The target is a bacterial PglD N-terminal domain-containing protein.

Target sequence: MARQLVIYGAGGFGREVLQVVRDINGARPGTWDVVGFALDEQFVSASLVQGLPVVGSVDWLARNPQVEVVIAIGAPAARCRIARRIAQEVGNRFATLVHPRAWLGQNVQVGEGSVICAGALVTTDISIASHVHVNIGATIGHDAILGDFVTLNPSVNVSGNVHLAEGVEVGTGSVLLPKVIVGEWAIVGAGAVVTREVPADATVVGAPARVIKTRSHGWQGQ

Starting binder: GLTLEDLDAADPDDEEGQKELFLKGLELYENGAFASFDELSDKLAERYGVKDPDKFFIFVKAAKDMGVDPEAAAKAVVAYAKKQ

All structures and outcomes here are computed predictions, and none has been measured in an experiment.

## Mutant 1: G67N

Problem: Is G67N a neutral change for binding?

Solution: No, it is predicted to be highly detrimental. The binder's Gly67 sits in a loop that grazes target Ala10, Gly11 and Phe43. Asparagine may fit this loop poorly, but no reliable complex emerges to show why. The starting design remains the incumbent, the best so far.

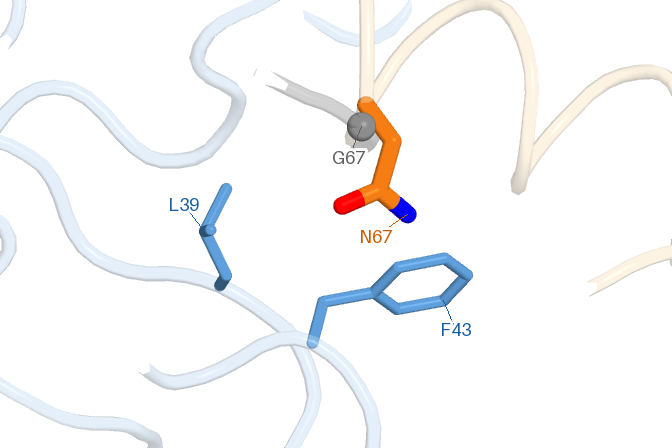
G67N overlaid on the earlier pose near target Leu39 and Phe43, with the old residue gray, the new one orange and target residues blue. In every panel, a dashed line is a polar contact in that particular model; some don't hold up in repeat predictions, and the text doesn't count them.

## Mutant 2: M66Q

Problem: Could M66Q weaken the interaction with the target?

Solution: Unlikely; it is predicted to strengthen it greatly. In binder helix 4, Met66 rests against target Tyr8, Leu39, Asp40, Phe43 and Ile73. Glutamine still lies against the last three and adds hydrogen bonds to Asp40's backbone and side chain. Its amide probably satisfies polar groups that methionine only covers. This mutant becomes the incumbent.

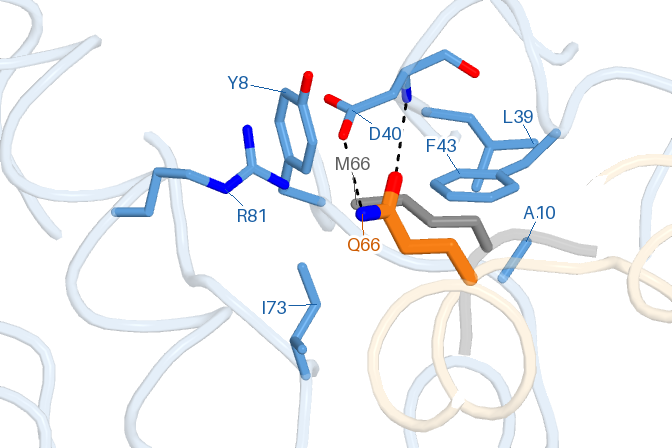
M66Q among target residues including Leu39, Asp40, Phe43 and Ile73.

## Mutant 3: K61Q

Problem: Does K61Q rate as positive, negative or null for affinity?

Solution: Null, by prediction. Binder residue 61, in helix 4, stays against target Ala75, while its salt bridge to target Glu169 becomes a hydrogen bond. That bond, perhaps helped by contacts gained elsewhere, seems an adequate substitute. The incumbent keeps Lys61.

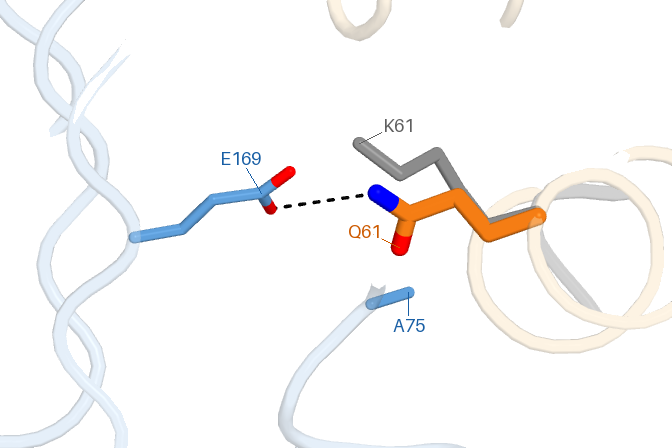
K61Q beside target Ala75 and Glu169.

## Mutant 4: V68T/D69N

Problem: Should V68T/D69N bind worse than the incumbent?

Solution: Yes, it is expected to bind far worse. In the binder's loop, Val68 leans on target Val49, and Asp69 skims target Ser45. The mutant cannot be placed reliably on the target. Added polarity at 68 or lost charge at 69 could be responsible, and both replacements are dropped.

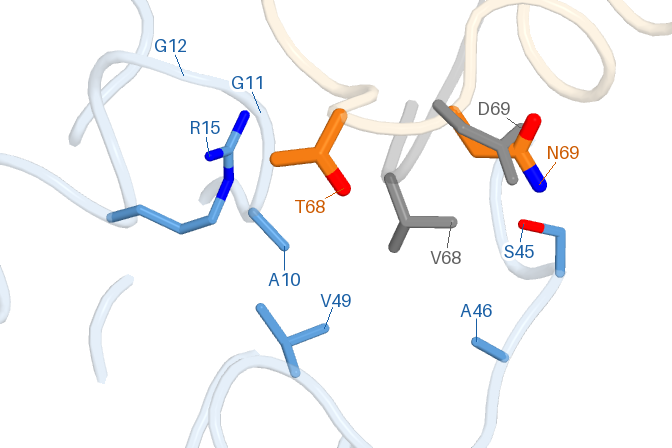
V68T/D69N overlaid on the earlier pose near target Arg15, Ser45 and Val49.

## Mutant 5: Q66Y

Problem: Is Q66Y neutral as far as binding goes?

Solution: No, the predicted loss is large. The binder's Tyr66 still meets target Phe43 and Ile73 and forms a hydrogen bond to target Arg81, but the bonds to target Asp40 disappear. The ring apparently cannot stand in for the amide, so Gln66 stays.

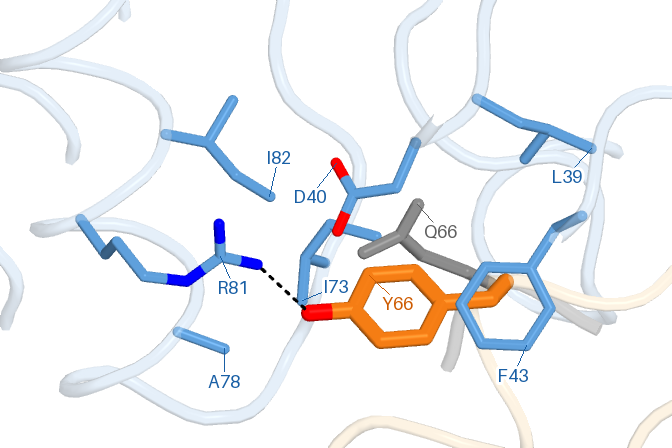
Q66Y with target Asp40, Phe43, Ile73 and Arg81.

## Mutant 6: K55T

Problem: Could K55T weaken the interaction?

Solution: Yes, weaker binding is predicted. Both side chains, on binder helix 4, touch target Gln222, while binder Ala35 loses its packing against target Val205. The local contacts offer little explanation, though threonine's low helix propensity may matter. The incumbent stands.

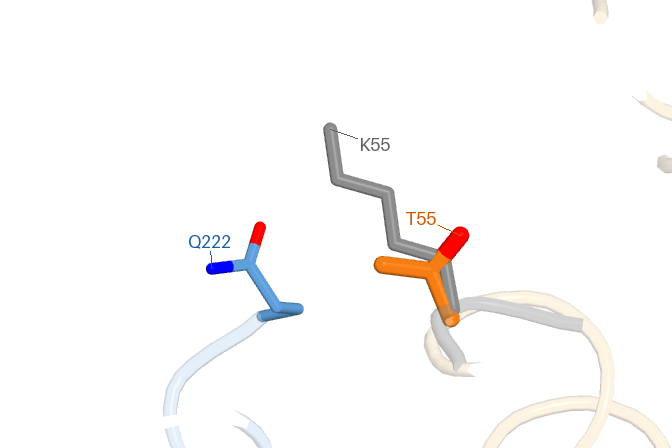
K55T next to target Gln222.

## Mutant 7: Q66F

Problem: Is Q66F positive, negative or null for affinity?

Solution: Strongly negative, by prediction, with no trustworthy bound arrangement. Phenylalanine's side chain cannot hydrogen-bond to target Asp40 as the binder's glutamine does. Together with methionine and tyrosine, it suggests that hydrophobic bulk is a poor substitute for those bonds. Gln66 is retained.

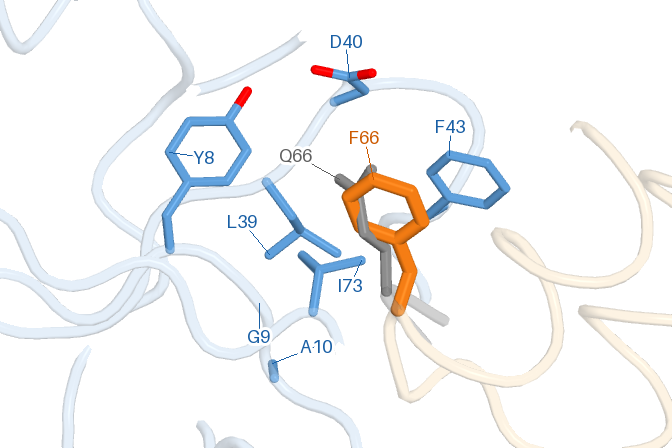
Q66F near target Tyr8, Leu39, Asp40, Phe43 and Ile73.

## Mutant 8: V68Y/A76S

Problem: Would V68Y/A76S bind worse than the incumbent?

Solution: Yes, it is modelled as worse. Binder Tyr68 keeps target Val49 and reaches target Ser47. Ser76, in binder helix 5, stays against target Phe43 and adds a hydrogen bond to the backbone of target Gln42. These extra contacts do not explain the decline, and neither replacement can be singled out. Both are discarded.

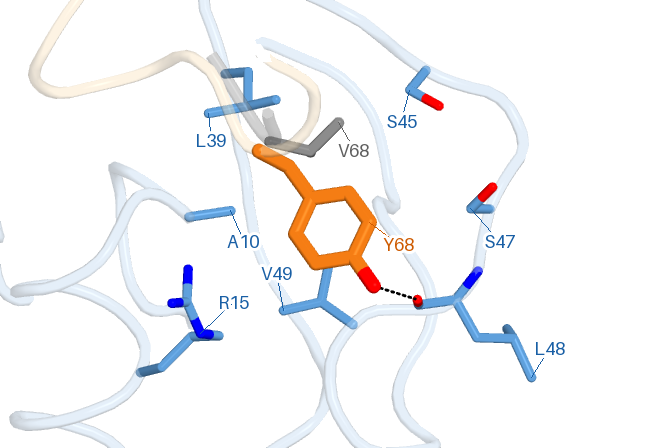
V68Y near target Ser47, Leu48 and Val49.

## Mutant 9: F59I

Problem: Is F59I a neutral replacement?

Solution: No, it is predicted to harm binding. Phe59, in binder helix 4, lies against target Phe43, whereas isoleucine finds no lasting partner, and several contacts shift elsewhere. The shorter, branched side chain probably cannot reproduce the contact between rings. Phe59 stays.

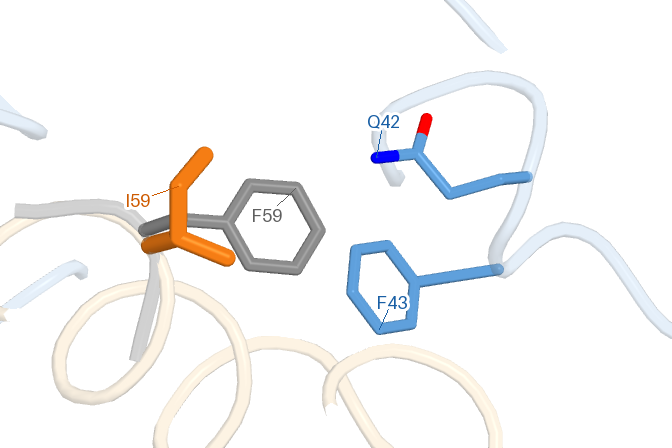
F59I beside target Gln42 and Phe43.

## Mutant 10: D65N

Problem: Could D65N loosen the binder's hold?

Solution: Yes, it is expected to. Like aspartate, Asn65 in binder helix 4 touches target Ile73 and hydrogen-bonds to the target backbone at Gly11, Gly74 and Ala75. A charged carboxylate may suit backbone NH groups better than a neutral amide does. Binder Asp38 and Phe59 also lose their respective links to target Lys213 and Phe43. Asp65 remains.

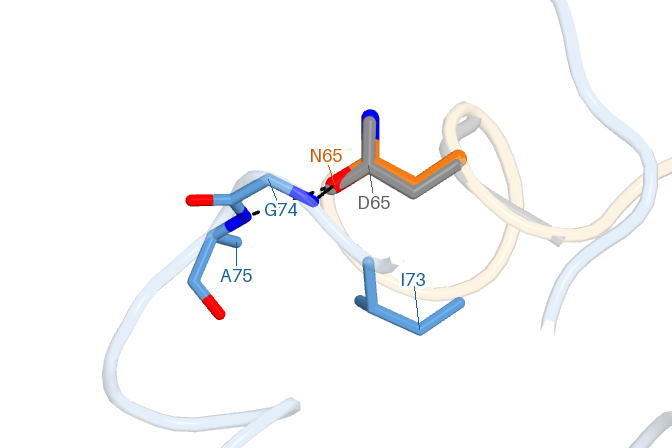
D65N with target Ile73, Gly74 and Ala75.

## Mutant 11: K55E

Problem: How does K55E rate for affinity: positive, negative or null?

Solution: Positive, by prediction. Binder residue 55 trades its contact with target Gln222 for a salt bridge to target Arg81, and binder Ile58 gains packing against target Ala78 and Arg81. An acid plausibly suits this arginine better than lysine or threonine does. K55E joins M66Q in the incumbent.

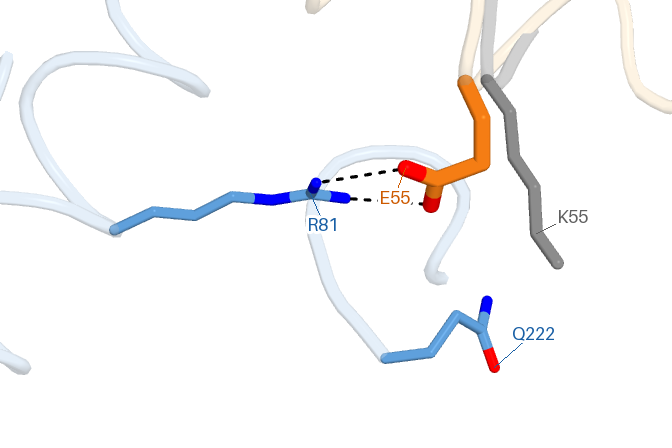
K55E with target Arg81 and Gln222.

## Mutant 12: D42W/D54Y

Problem: Should D42W/D54Y bind less well than the incumbent?

Solution: Yes, far less well in the prediction, which yields no dependable complex. The binder's Asp42 (helix 3) and Asp54 (helix 4) form salt bridges with target Lys213 and Arg215, respectively. Bulky, uncharged rings probably suit this basic stretch poorly, though their separate effects are unknown. Both aspartates stay.

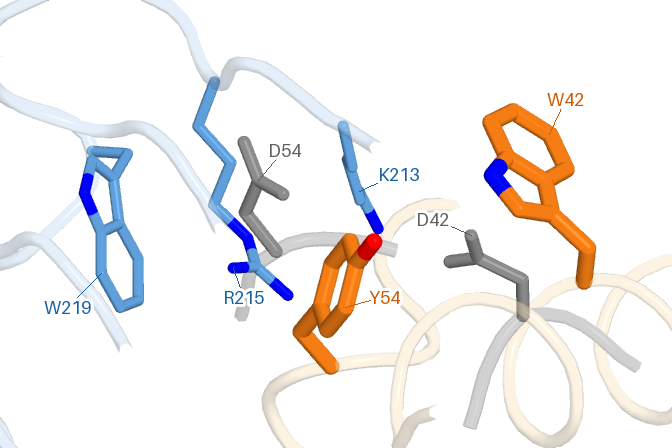
D42W/D54Y overlaid on the earlier pose near target Lys213, Arg215 and Trp219.

## Mutant 13: A35E/G67A

Problem: Is A35E/G67A neutral for binding?

Solution: No, it is predicted to be beneficial. The binder's loop residue Ala35 only brushes target Val205, whereas Glu35 settles against it and forms a salt bridge with target Arg210. Binder Ala67 makes the same glancing contacts as glycine, while binder Phe59 and Ala62 pick up target Gln42 and Phe43, respectively. The salt bridge may help, but neither replacement is tested alone. Both enter the incumbent.

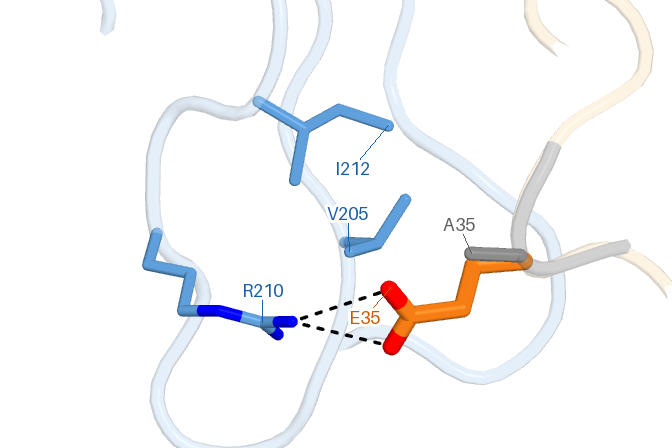
A35E near target Val205, Arg210 and Ile212.

## Mutant 14: D13E

Problem: Could D13E weaken the interaction?

Solution: Unlikely; predicted binding stays similar. This binder loop position has no persistent target contact with either acid, so the extra length presumably matters little. The incumbent is unchanged.

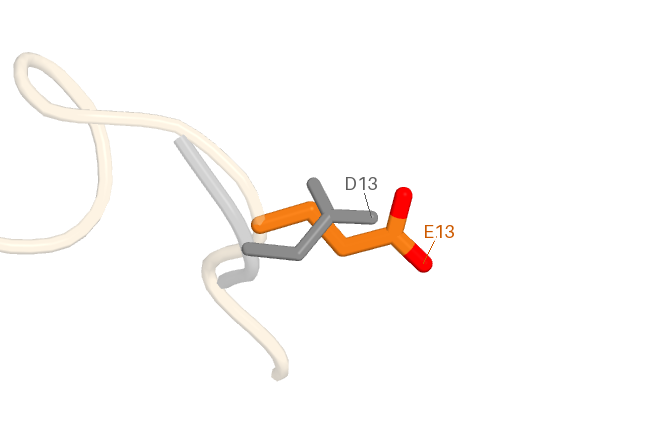
D13E, with no target residue close enough to draw.

## Mutant 15: E55Q/A67Q

Problem: Is E55Q/A67Q positive, negative or null for affinity?

Solution: Negative, as modelled. Binder Gln55 exchanges the salt bridge for hydrogen bonds to target Arg81 and the target backbone at Trp219 and Gly221. Binder Gln67 reaches target Phe43, but binder Phe59, Ala62 and Gln66 each lose some packing. Lost charge, crowding or both could be responsible. Neither replacement is kept.

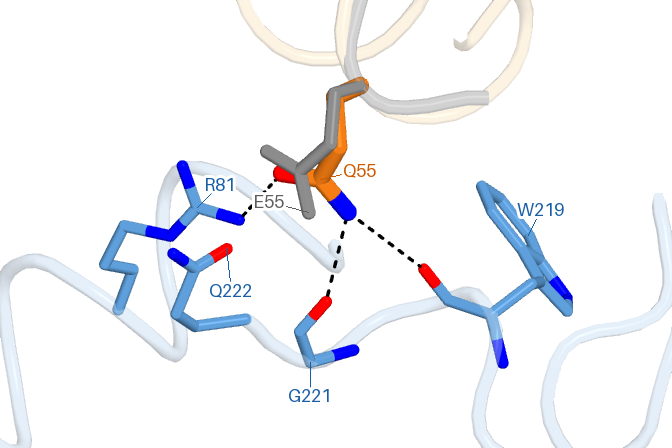
E55Q with target Arg81, Trp219, Gly221 and Gln222.

## Mutant 16: D14S/A62S

Problem: Should D14S/A62S bind worse than the incumbent?

Solution: No, it is expected to bind about the same. Binder loop residue 14 has no stable target partner before or after. In binder helix 4, Ala62 rests on target Phe43, while serine only skims Phe43 and target Ala78. That lighter contact seems tolerable, but the incumbent stays.

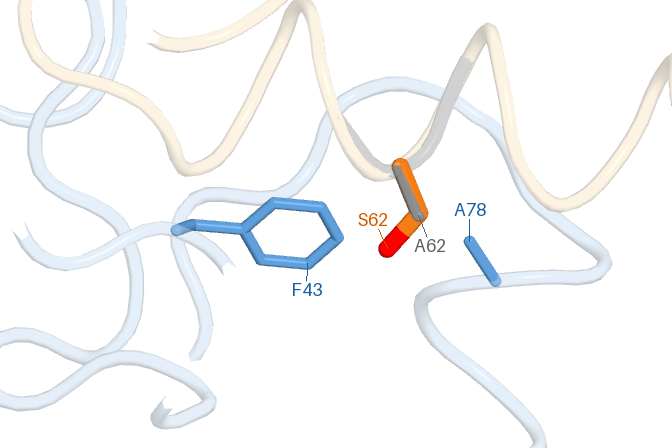
A62S beside target Phe43 and Ala78.

## Mutant 17: K19V/A62S

Problem: Is K19V/A62S a neutral change for binding?

Solution: Yes, it is predicted to be neutral. Residue 19, in binder helix 2, makes no sustained target contact either way. Ser62 again sits loosely, and as in the previous mutant, binder Gln66 loses a backbone hydrogen bond to target Gly11. Both pairs suggest that serine is tolerated here, though the incumbent is retained.

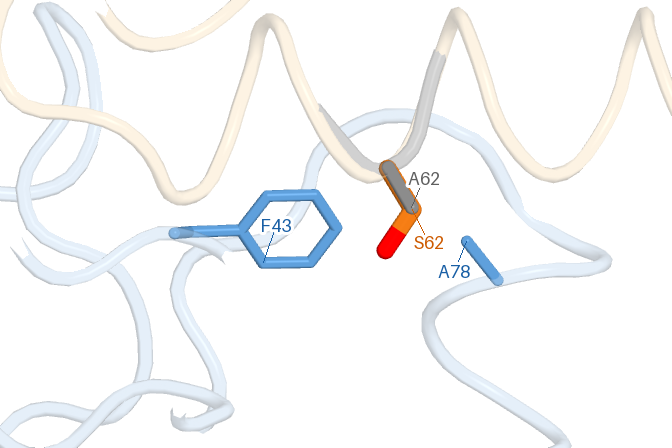
A62S in the K19V/A62S mutant, near target Phe43 and Ala78.

## What this target wants

The best design overall is mutant 13, which carries A35E/K55E/M66Q/G67A. It is predicted to bind far better than the starting design, with a confidently modelled interface.

Final binder: GLTLEDLDAADPDDEEGQKELFLKGLELYENGAFESFDELSDKLAERYGVKDPDEFFIFVKAAKDQAVDPEAAAKAVVAYAKKQ

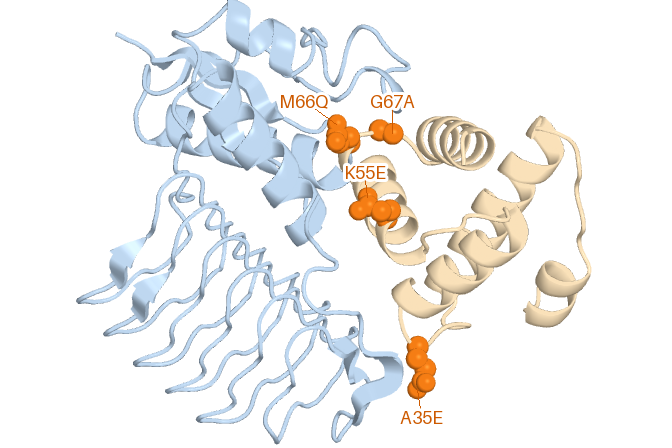
The final complex, with the target pale blue, the binder pale orange and side chains that differ from the start as orange spheres.

The predictions favor an interface built around binder helix 4. The clearest preference is for glutamine at 66, bonded to target Asp40, alongside aspartate at 65 against the target backbone. Binder Phe59 supplies a ring for target Phe43, while binder Phe57 and Ile58, never varied, provide hydrophobic packing around target Trp219.

They also favor acids facing the target's basic residues: binder Glu55 for Arg81 and, on evidence from paired replacements only, binder Glu35, Asp42 and Asp54 for Arg210, Lys213 and Arg215, respectively. Binder positions 13, 14, 19, 61 and 62 appear tolerant of the replacements tried.

On the binder, the predictions discourage aromatics at 66, asparagine at 65 or 67, threonine at 55 and isoleucine at 59. The loop after helix 4 fares best with glycine or alanine at 67 and with Val68 and Asp69 left in place.